Interviewer: We start with a 71-residue minibinder against a DinB family protein from Hymenobacter.

Target: MQTTAAPPSVPALLSELDREMQLTRRVLERLPADAFDWQPHSKSYSLGQLASHLVDILAWVQPTFEYPEYNAATDGPESEEPATTPAELLTRLERNYATARAALAGATPADFAQVWTFRHGEQVLLQQPRAEVVRESFLNHFIHHRAQLTVYLRLLDVPVPNVYGPTADEPQWLEDAAA

Starting binder: MKKYSKEAQSVLSYIDAYNNFFGDGDAAFEKVKDKVKDLLDEGDYDGVRDILKENYGMSDEEYDQLMREAQ

Structure prediction before any mutation:
Amino acid sequence: MQTTAAPPSVPALLSELDREMQLTRRVLERLPADAFDWQPHSKSYSLGQLASHLVDILAWVQPTFEYPEYNAATDGPESEEPATTPAELLTRLERNYATARAALAGATPADFAQVWTFRHGEQVLLQQPRAEVVRESFLNHFIHHRAQLTVYLRLLDVPVPNVYGPTADEPQWLEDAAA
Amino acid sequence: MKKYSKEAQSVLSYIDAYNNFFGDGDAAFEKVKDKVKDLLDEGDYDGVRDILKENYGMSDEEYDQLMREAQ
């Protein structure tokens, strides 16, 4: 009677990703272009930094599956500069979504079971099976930041789209999310 | 524009890797990076070591390895 949390099937994972991208586009479309430098507190990311961080999370999926590790001391550029326009954010989202989707679609159960290492030189920063990295570091992390972004919209007095349920600005239930 | 030694580049890439992968929307780590840049500009590597220990949990041994790996 205890369900075991088997690794998600690839079709289920892709369906989840596709739905989350549709919801994320709704949020990114609301971002006020002239407020990218605004921050709710000196300890918080600015709007542009947070939104850029959100879309950049997906860029990690492909290298996570191409190699058994990422060594930040030697492997390629670590990150892009923060986006400065909503159009740039949406372009990055679509690019990173496409590459993430392709990597997940091509992965086998054995790939998901393999331990992946995030390091800088000899210093290990994370070491977990890819299935856990995808769930925790990428998908959960992505949804967490999207939730922060909707709070930024509220603080900036921008209408907040419904994501998993109605908001004061969109009181109708969003039927498309059920498909 | 700004030229950094290999040691300074290694420190900054460590900070960037940590912040980009583990960042939780808290800009405090970006302010730490700005402080580290100031210390690197002054050549104050003892100060850099202290910041990395206090904010990233880096041991003295790990710091020394970071520097050796930079060359």

How does it sit?

Designer: Every structure and outcome here is a computed prediction, and real binding may differ. On the binder's first helix, Phe21 and Phe22 meet a hydrophobic target patch including Trp60, Phe118 and Leu125. The following loop reaches target His141, His144 and His145, the second helix lies against target Lys43 to Tyr45, and the fourth meets target Gly121 to Gln123.

Interviewer: What does p.Asn20Ala/p.Asp24Arg/p.Ala28Ser do to the binder?

Designer: Asn20 hydrogen-bonds to target Ser79 and Asp24 to target His144 and Gln148, while Ala28 grazes target Lys43. The mutant is predicted to be advantageous and becomes the baseline. Ser28 forms a backbone bond with that lysine, but Ala20 and Arg24 make only faint contact, so the gain is hard to explain.

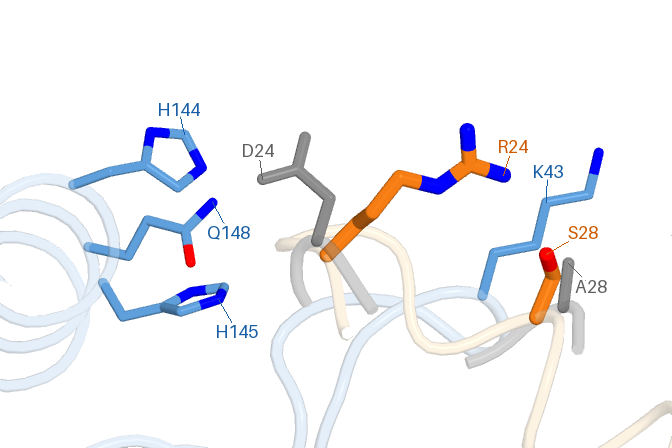
Changes p.Asp24Arg/p.Ala28Ser appear with old side chains gray, new ones orange, and target Lys43, His144, His145 and Gln148 blue. Only one of the repeated predictions is pictured each time, with dashes for its possible hydrogen bonds; a bond that most other predictions lack is treated as absent in the text.

Interviewer: And p.Gly23Val/p.Leu66Met?

Designer: In the loop, Gly23's backbone bonds to target His53, His141 and His145; on the fourth helix, Leu66 brushes target His120 and Gln123. Predicted binding is much stronger, and both changes join the baseline. Val23 makes little contact, but Met66 rests against target His120, and binder Ser10, Ser13 and Ala17 gain contacts. Together the changes may seat the first helix better.

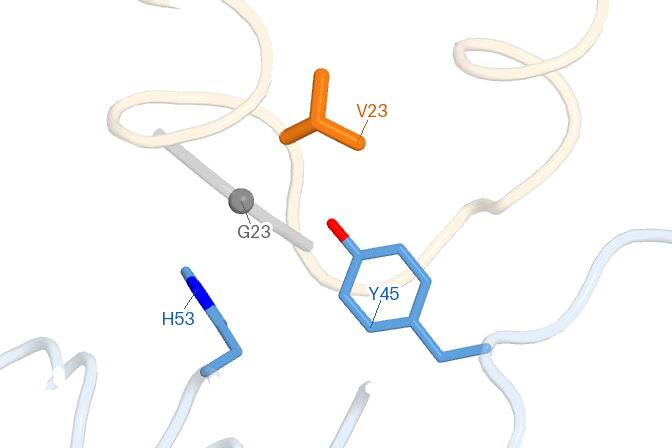
Change p.Gly23Val is shown with target Tyr45 and His53.

Interviewer: What about p.Phe22Lys/p.Gln65His?

Designer: Phe22 nestles against target Phe118, Leu125 and Leu126, and Gln65 bonds to target Glu122. Predicted affinity is far lower. His65 keeps that bond, while Lys22 only bonds to the backbone of target Leu125. Lost hydrophobic packing is the likely cost.

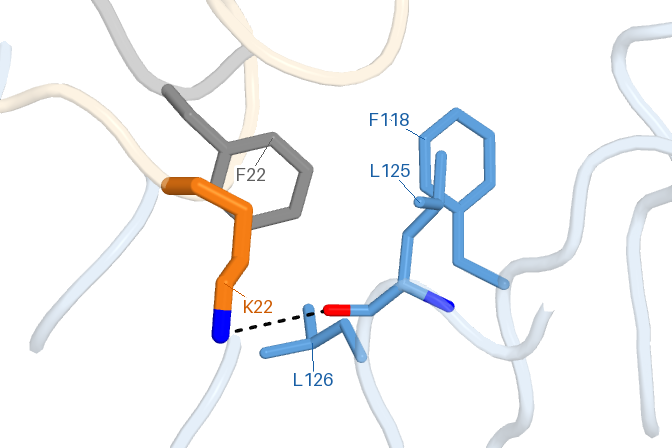
Change p.Phe22Lys is shown with target Phe118, Leu125 and Leu126.

Interviewer: How does p.Ala20Phe/p.Asp26Pro fare?

Designer: Ala20 lightly touches target His53 and His141, as Asp26 does target Lys43 and Tyr45. The pair is expected to hurt badly. Phe20 gains packing against target His53, Asp56, Ile57 and Trp60, but binder Gly25 loses its backbone bond to target Tyr45. The bulky ring or the rigid proline may displace the loop.

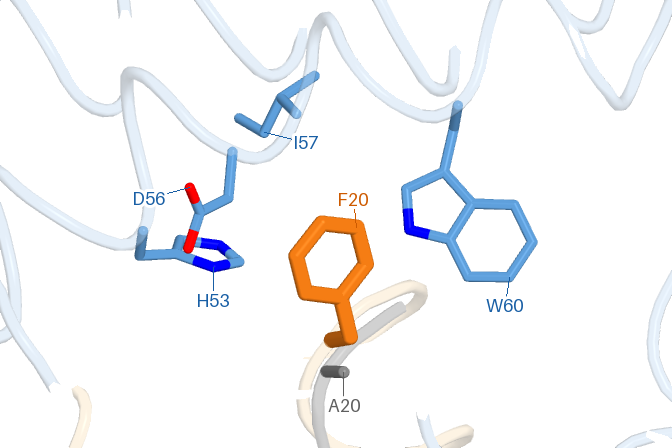
Change p.Ala20Phe is shown with target His53, Asp56, Ile57 and Trp60.

Interviewer: And p.Ala17Glu/p.Val23Thr?

Designer: Ala17 sits against target Phe118, and Val23 skims target Tyr45, His53 and His145. This is predicted to be very damaging, and the binder cannot be placed reliably. Burying a charge beside an aromatic ring could be costly, though threonine's polarity may contribute.

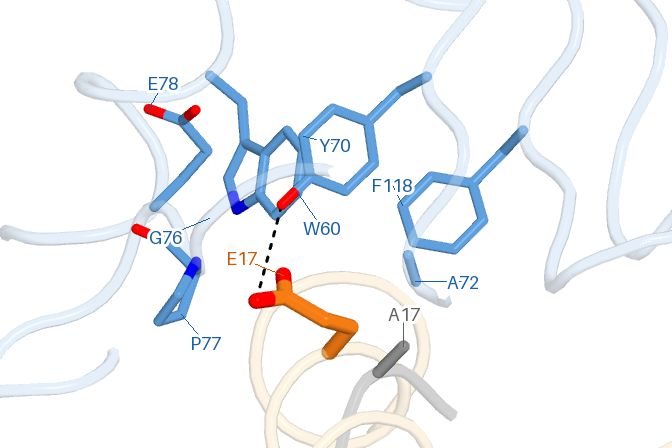
Change p.Ala17Glu is shown with target residues including Trp60, Tyr70 and Phe118.

Interviewer: What happens with p.Ser13Met/p.Asp26Glu/p.Met58Ala?

Designer: Ser13 bonds to target Ala72 and His120. Asp26 grazes target Lys43 and Tyr45, and Met58 target Gln123. Predicted binding is weaker. The binder shifts, with Met13 lying along target Gly76 to Glu78, Glu26 still peripheral and Ala58 without steady contact. Losing serine's hydrogen bonds may let the helix slide.

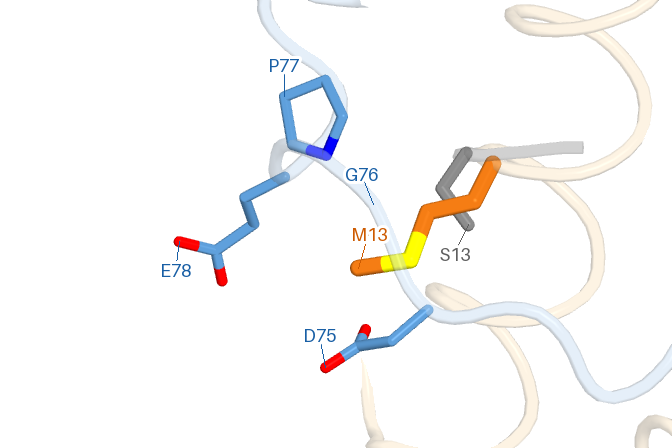
Change p.Ser13Met is shown with target Asp75 to Glu78, the old binder overlaid on the new pose.

Interviewer: And p.Ser13Pro/p.Gly25Leu/p.Asp26Pro?

Designer: Ser13 and Asp26 have those same partners, and Gly25 pairs backbones with target Tyr45. Predicted binding is greatly reduced, with no dependable arrangement. Proline may disrupt the first helix, and the loop may need glycine's flexibility.

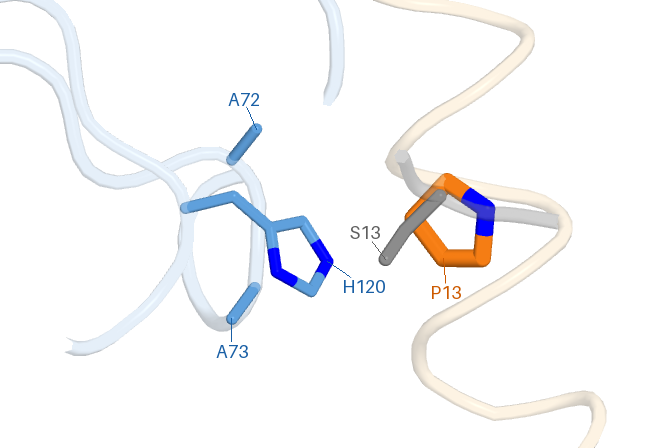
Change p.Ser13Pro is overlaid on the earlier pose, with target Ala72, Ala73 and His120.

Interviewer: What of p.Arg24Ser/p.Gly25Gln/p.Met66His?

Designer: In this baseline, Arg24 lies across target His141, His144 and His145, Gly25 bonds to target Tyr45, and Met66 meets target His120. Predicted affinity is much lower. Ser24 has no lasting contact, Gln25 bonds to target Gln148 instead, and His66 keeps methionine's partner. Serine is probably too short to cover the histidines, though its effect is not isolated.

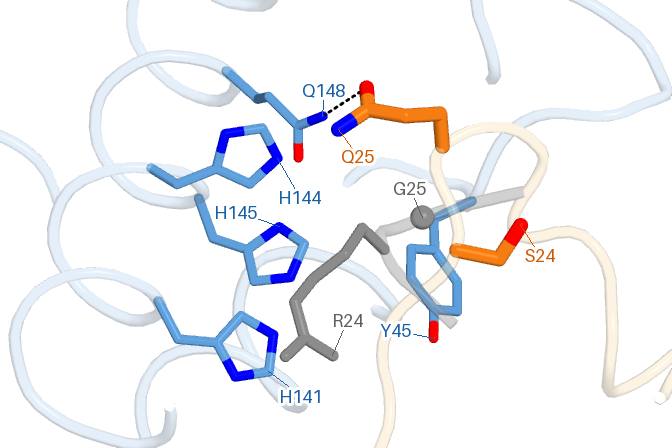
Changes p.Arg24Ser/p.Gly25Gln are shown with target Tyr45, His141, His144, His145 and Gln148.

Interviewer: And p.Val23Ala/p.Met66Asn?

Designer: Val23 skims target Tyr45, His53 and His145, while Met66 leans on target His120. The mutant is expected to hurt severely, and its placement is uncertain. Both changes remove nonpolar bulk, which may matter at either site.

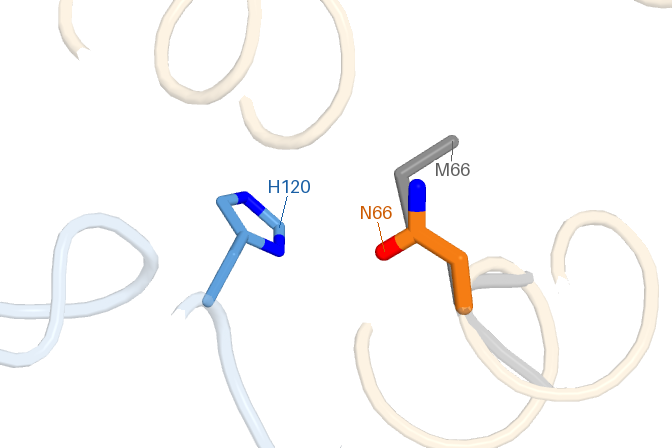
Change p.Met66Asn is overlaid on the earlier pose, with target His120.

Interviewer: How about p.Glu30Asp/p.Lys31Glu?

Designer: On the second helix, Glu30 has no steady partner, and Lys31 bonds to the backbone of target Ser42. Predicted binding is improved, making this the baseline. Asp30 hydrogen-bonds to target Gln49, while Glu31 only brushes the serine. The shorter acid may position its carboxylate better, although the neighbouring charge reversal could also contribute.

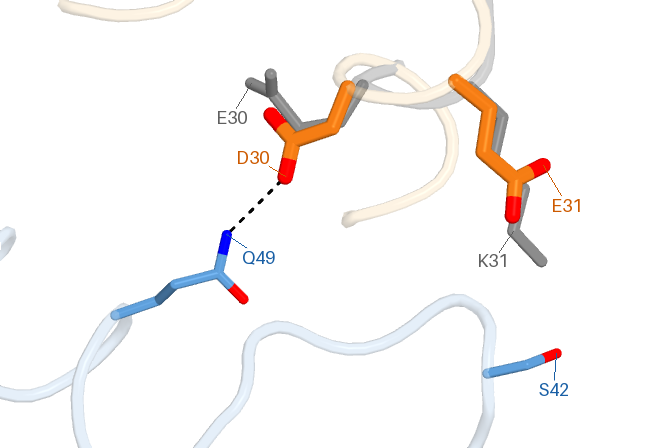
Changes p.Glu30Asp/p.Lys31Glu are shown with target Ser42 and Gln49.

Interviewer: And p.Phe22Tyr/p.Met66Phe/p.Glu69Asp?

Designer: Phe22 contacts target Phe118, Leu125 and Leu126, Met66 target His120, and Glu69 target Gly121 and Glu122. Predicted binding is far weaker, with no trustworthy placement. A hydroxyl may suit the hydrophobic patch poorly, but any of these changes could be responsible.

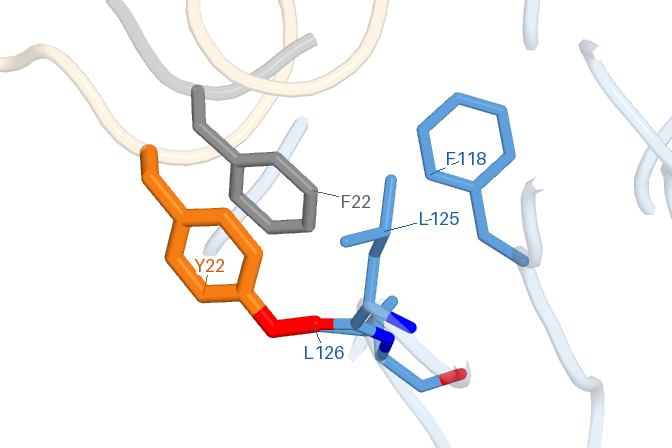
Change p.Phe22Tyr is shown with target Phe118, Leu125 and Leu126.

Interviewer: What does p.Tyr14Trp/p.Phe22Leu do?

Designer: Tyr14 lies against target His120, Gln123 and Leu125, beside Phe22's patch. The mutant is predicted to be highly damaging. Trp14 loses target Leu125, Leu22 retains only target Leu126, and the binder's loop loses contacts too. Shape seems to matter beyond hydrophobicity.

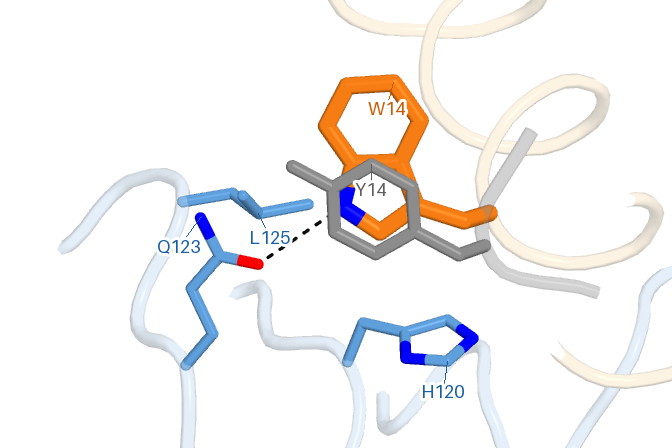
Change p.Tyr14Trp is shown with target His120, Gln123 and Leu125.

Interviewer: And p.Asp30Val/p.Glu69Gln?

Designer: Asp30 bonds to target Gln49. Glu69 bonds to the backbone of target Glu122, close to its like charge. Predicted affinity is much lower. Val30 settles against target Tyr45, and Gln69 adds a bond to the glutamate. Losing aspartate's bond may outweigh any relief of repulsion.

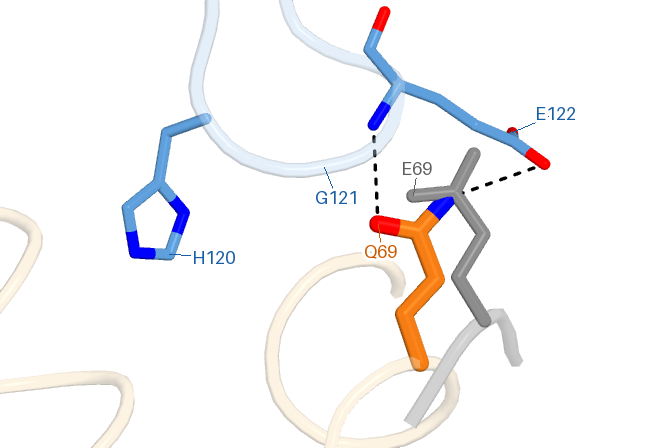
Change p.Glu69Gln is shown with target His120, Gly121 and Glu122.

Interviewer: What about p.Phe21Lys/p.Asp26Met?

Designer: Phe21 sits among target Trp60, Trp116, Phe118, Ser137 and Phe138, while Asp26 grazes target Lys43 and Tyr45. Predicted binding is sharply reduced, and no reliable complex emerges. Putting a charge in that largely nonpolar pocket is the likelier cause.

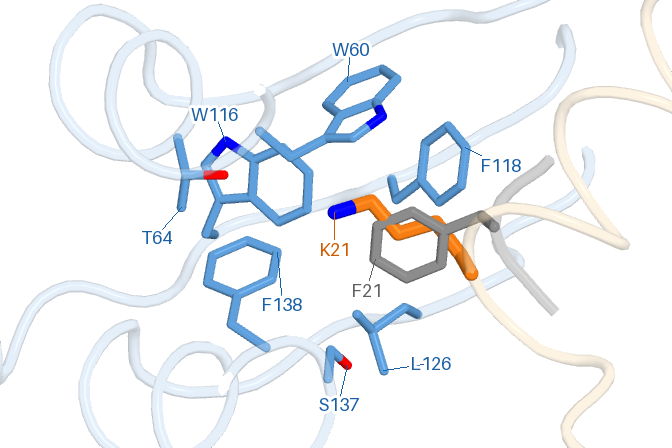
Change p.Phe21Lys is shown with target residues including Trp60, Trp116, Phe118 and Phe138.

Interviewer: And p.Ser10Ile/p.Ala27Leu?

Designer: Ser10's backbone bonds to target His120, and Ala27 fits against target Lys43 to Tyr45. These changes are expected to hurt greatly, leaving the binder's position unresolved. Larger side chains may prevent such close backbone approaches.

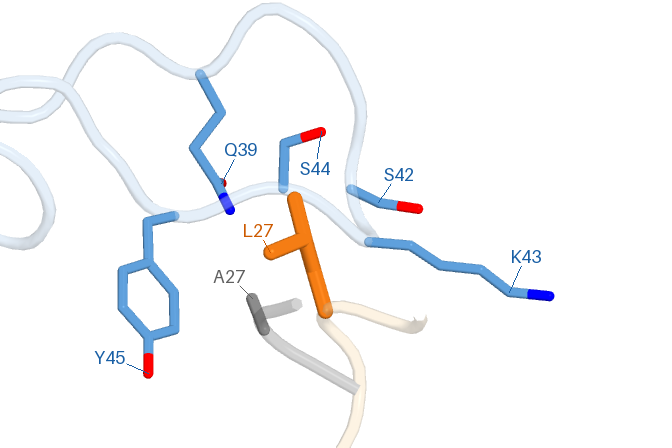
Change p.Ala27Leu is overlaid on the earlier pose, with target Gln39 and Ser42 to Tyr45.

Interviewer: How does p.Asp26Asn/p.Glu62Tyr fare?

Designer: Asp26 brushes target Lys43 and Tyr45, and Glu62 rests on target Gln123. Predicted binding is much weaker. Both replacements keep those partners, but binder Arg24 loses target His145 and binder Gly25 its bond to target Tyr45. The cost may be indirect; the local contacts do not explain it.

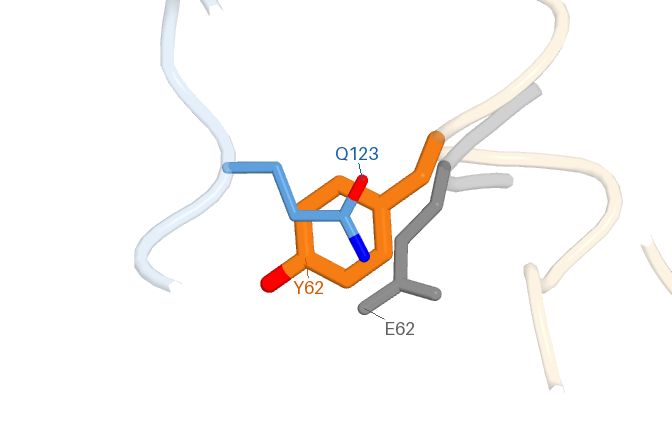
Change p.Glu62Tyr is shown with target Gln123.

Interviewer: And p.Glu62Asp/p.Glu69Met?

Designer: Glu62 meets target Gln123, and Glu69 target Gly121 and Glu122. Predicted affinity is lower. Asp62 keeps its partner, while Met69 touches target Glu122 without the bond to its backbone, a plausible source of the loss.

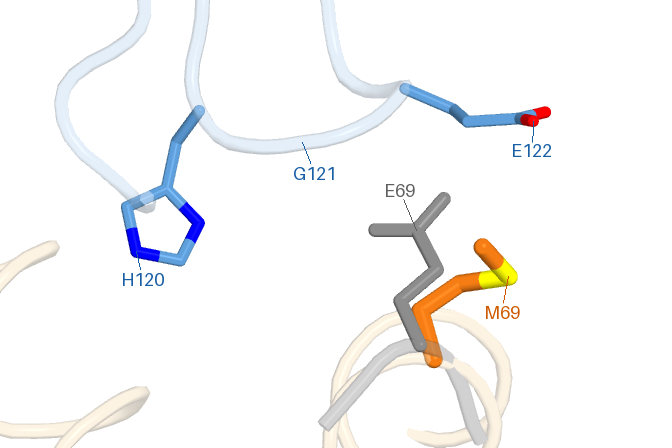
Change p.Glu69Met is shown with target His120, Gly121 and Glu122.

Interviewer: Which design comes out best?

Designer: The one carrying p.Asn20Ala/p.Gly23Val/p.Asp24Arg/p.Ala28Ser/p.Glu30Asp/p.Lys31Glu/p.Leu66Met. Its predicted binding is far stronger than the starting design's, and its interface is confidently modelled.

Final binder: MKKYSKEAQSVLSYIDAYNAFFVRGDASFDEVKDKVKDLLDEGDYDGVRDILKENYGMSDEEYDQMMREAQ

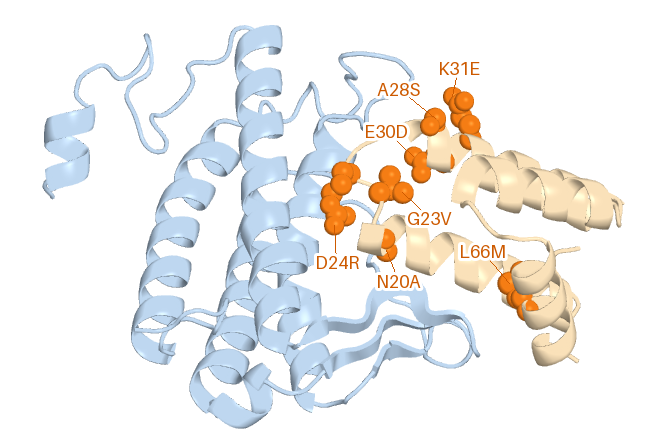
The final complex shows the target in pale blue, the binder in pale orange and the changed side chains as orange spheres.

Interviewer: So what does this target want from a binder?

Designer: The changes came in groups, so individual preferences are inferences. The predictions favor phenylalanines at binder positions 21 and 22 and a small Ala17 against the hydrophobic patch around target Phe118. Around target His120, they favor hydrogen bonding from Ser10, Ser13 and Tyr14, plus a flexible, nonpolar Met66.

In and around the binder's loop, they favor small Ala20, nonpolar Val23 and long Arg24 by the target's histidines, with Gly25 and Ala27 small enough for backbone pairing. Binder Asp30 and Glu69 add hydrogen bonds to target Gln49 and Glu122. The predictions disfavor charges in the hydrophobic patch, prolines in the first helix or loop, and extra bulk where the backbones meet.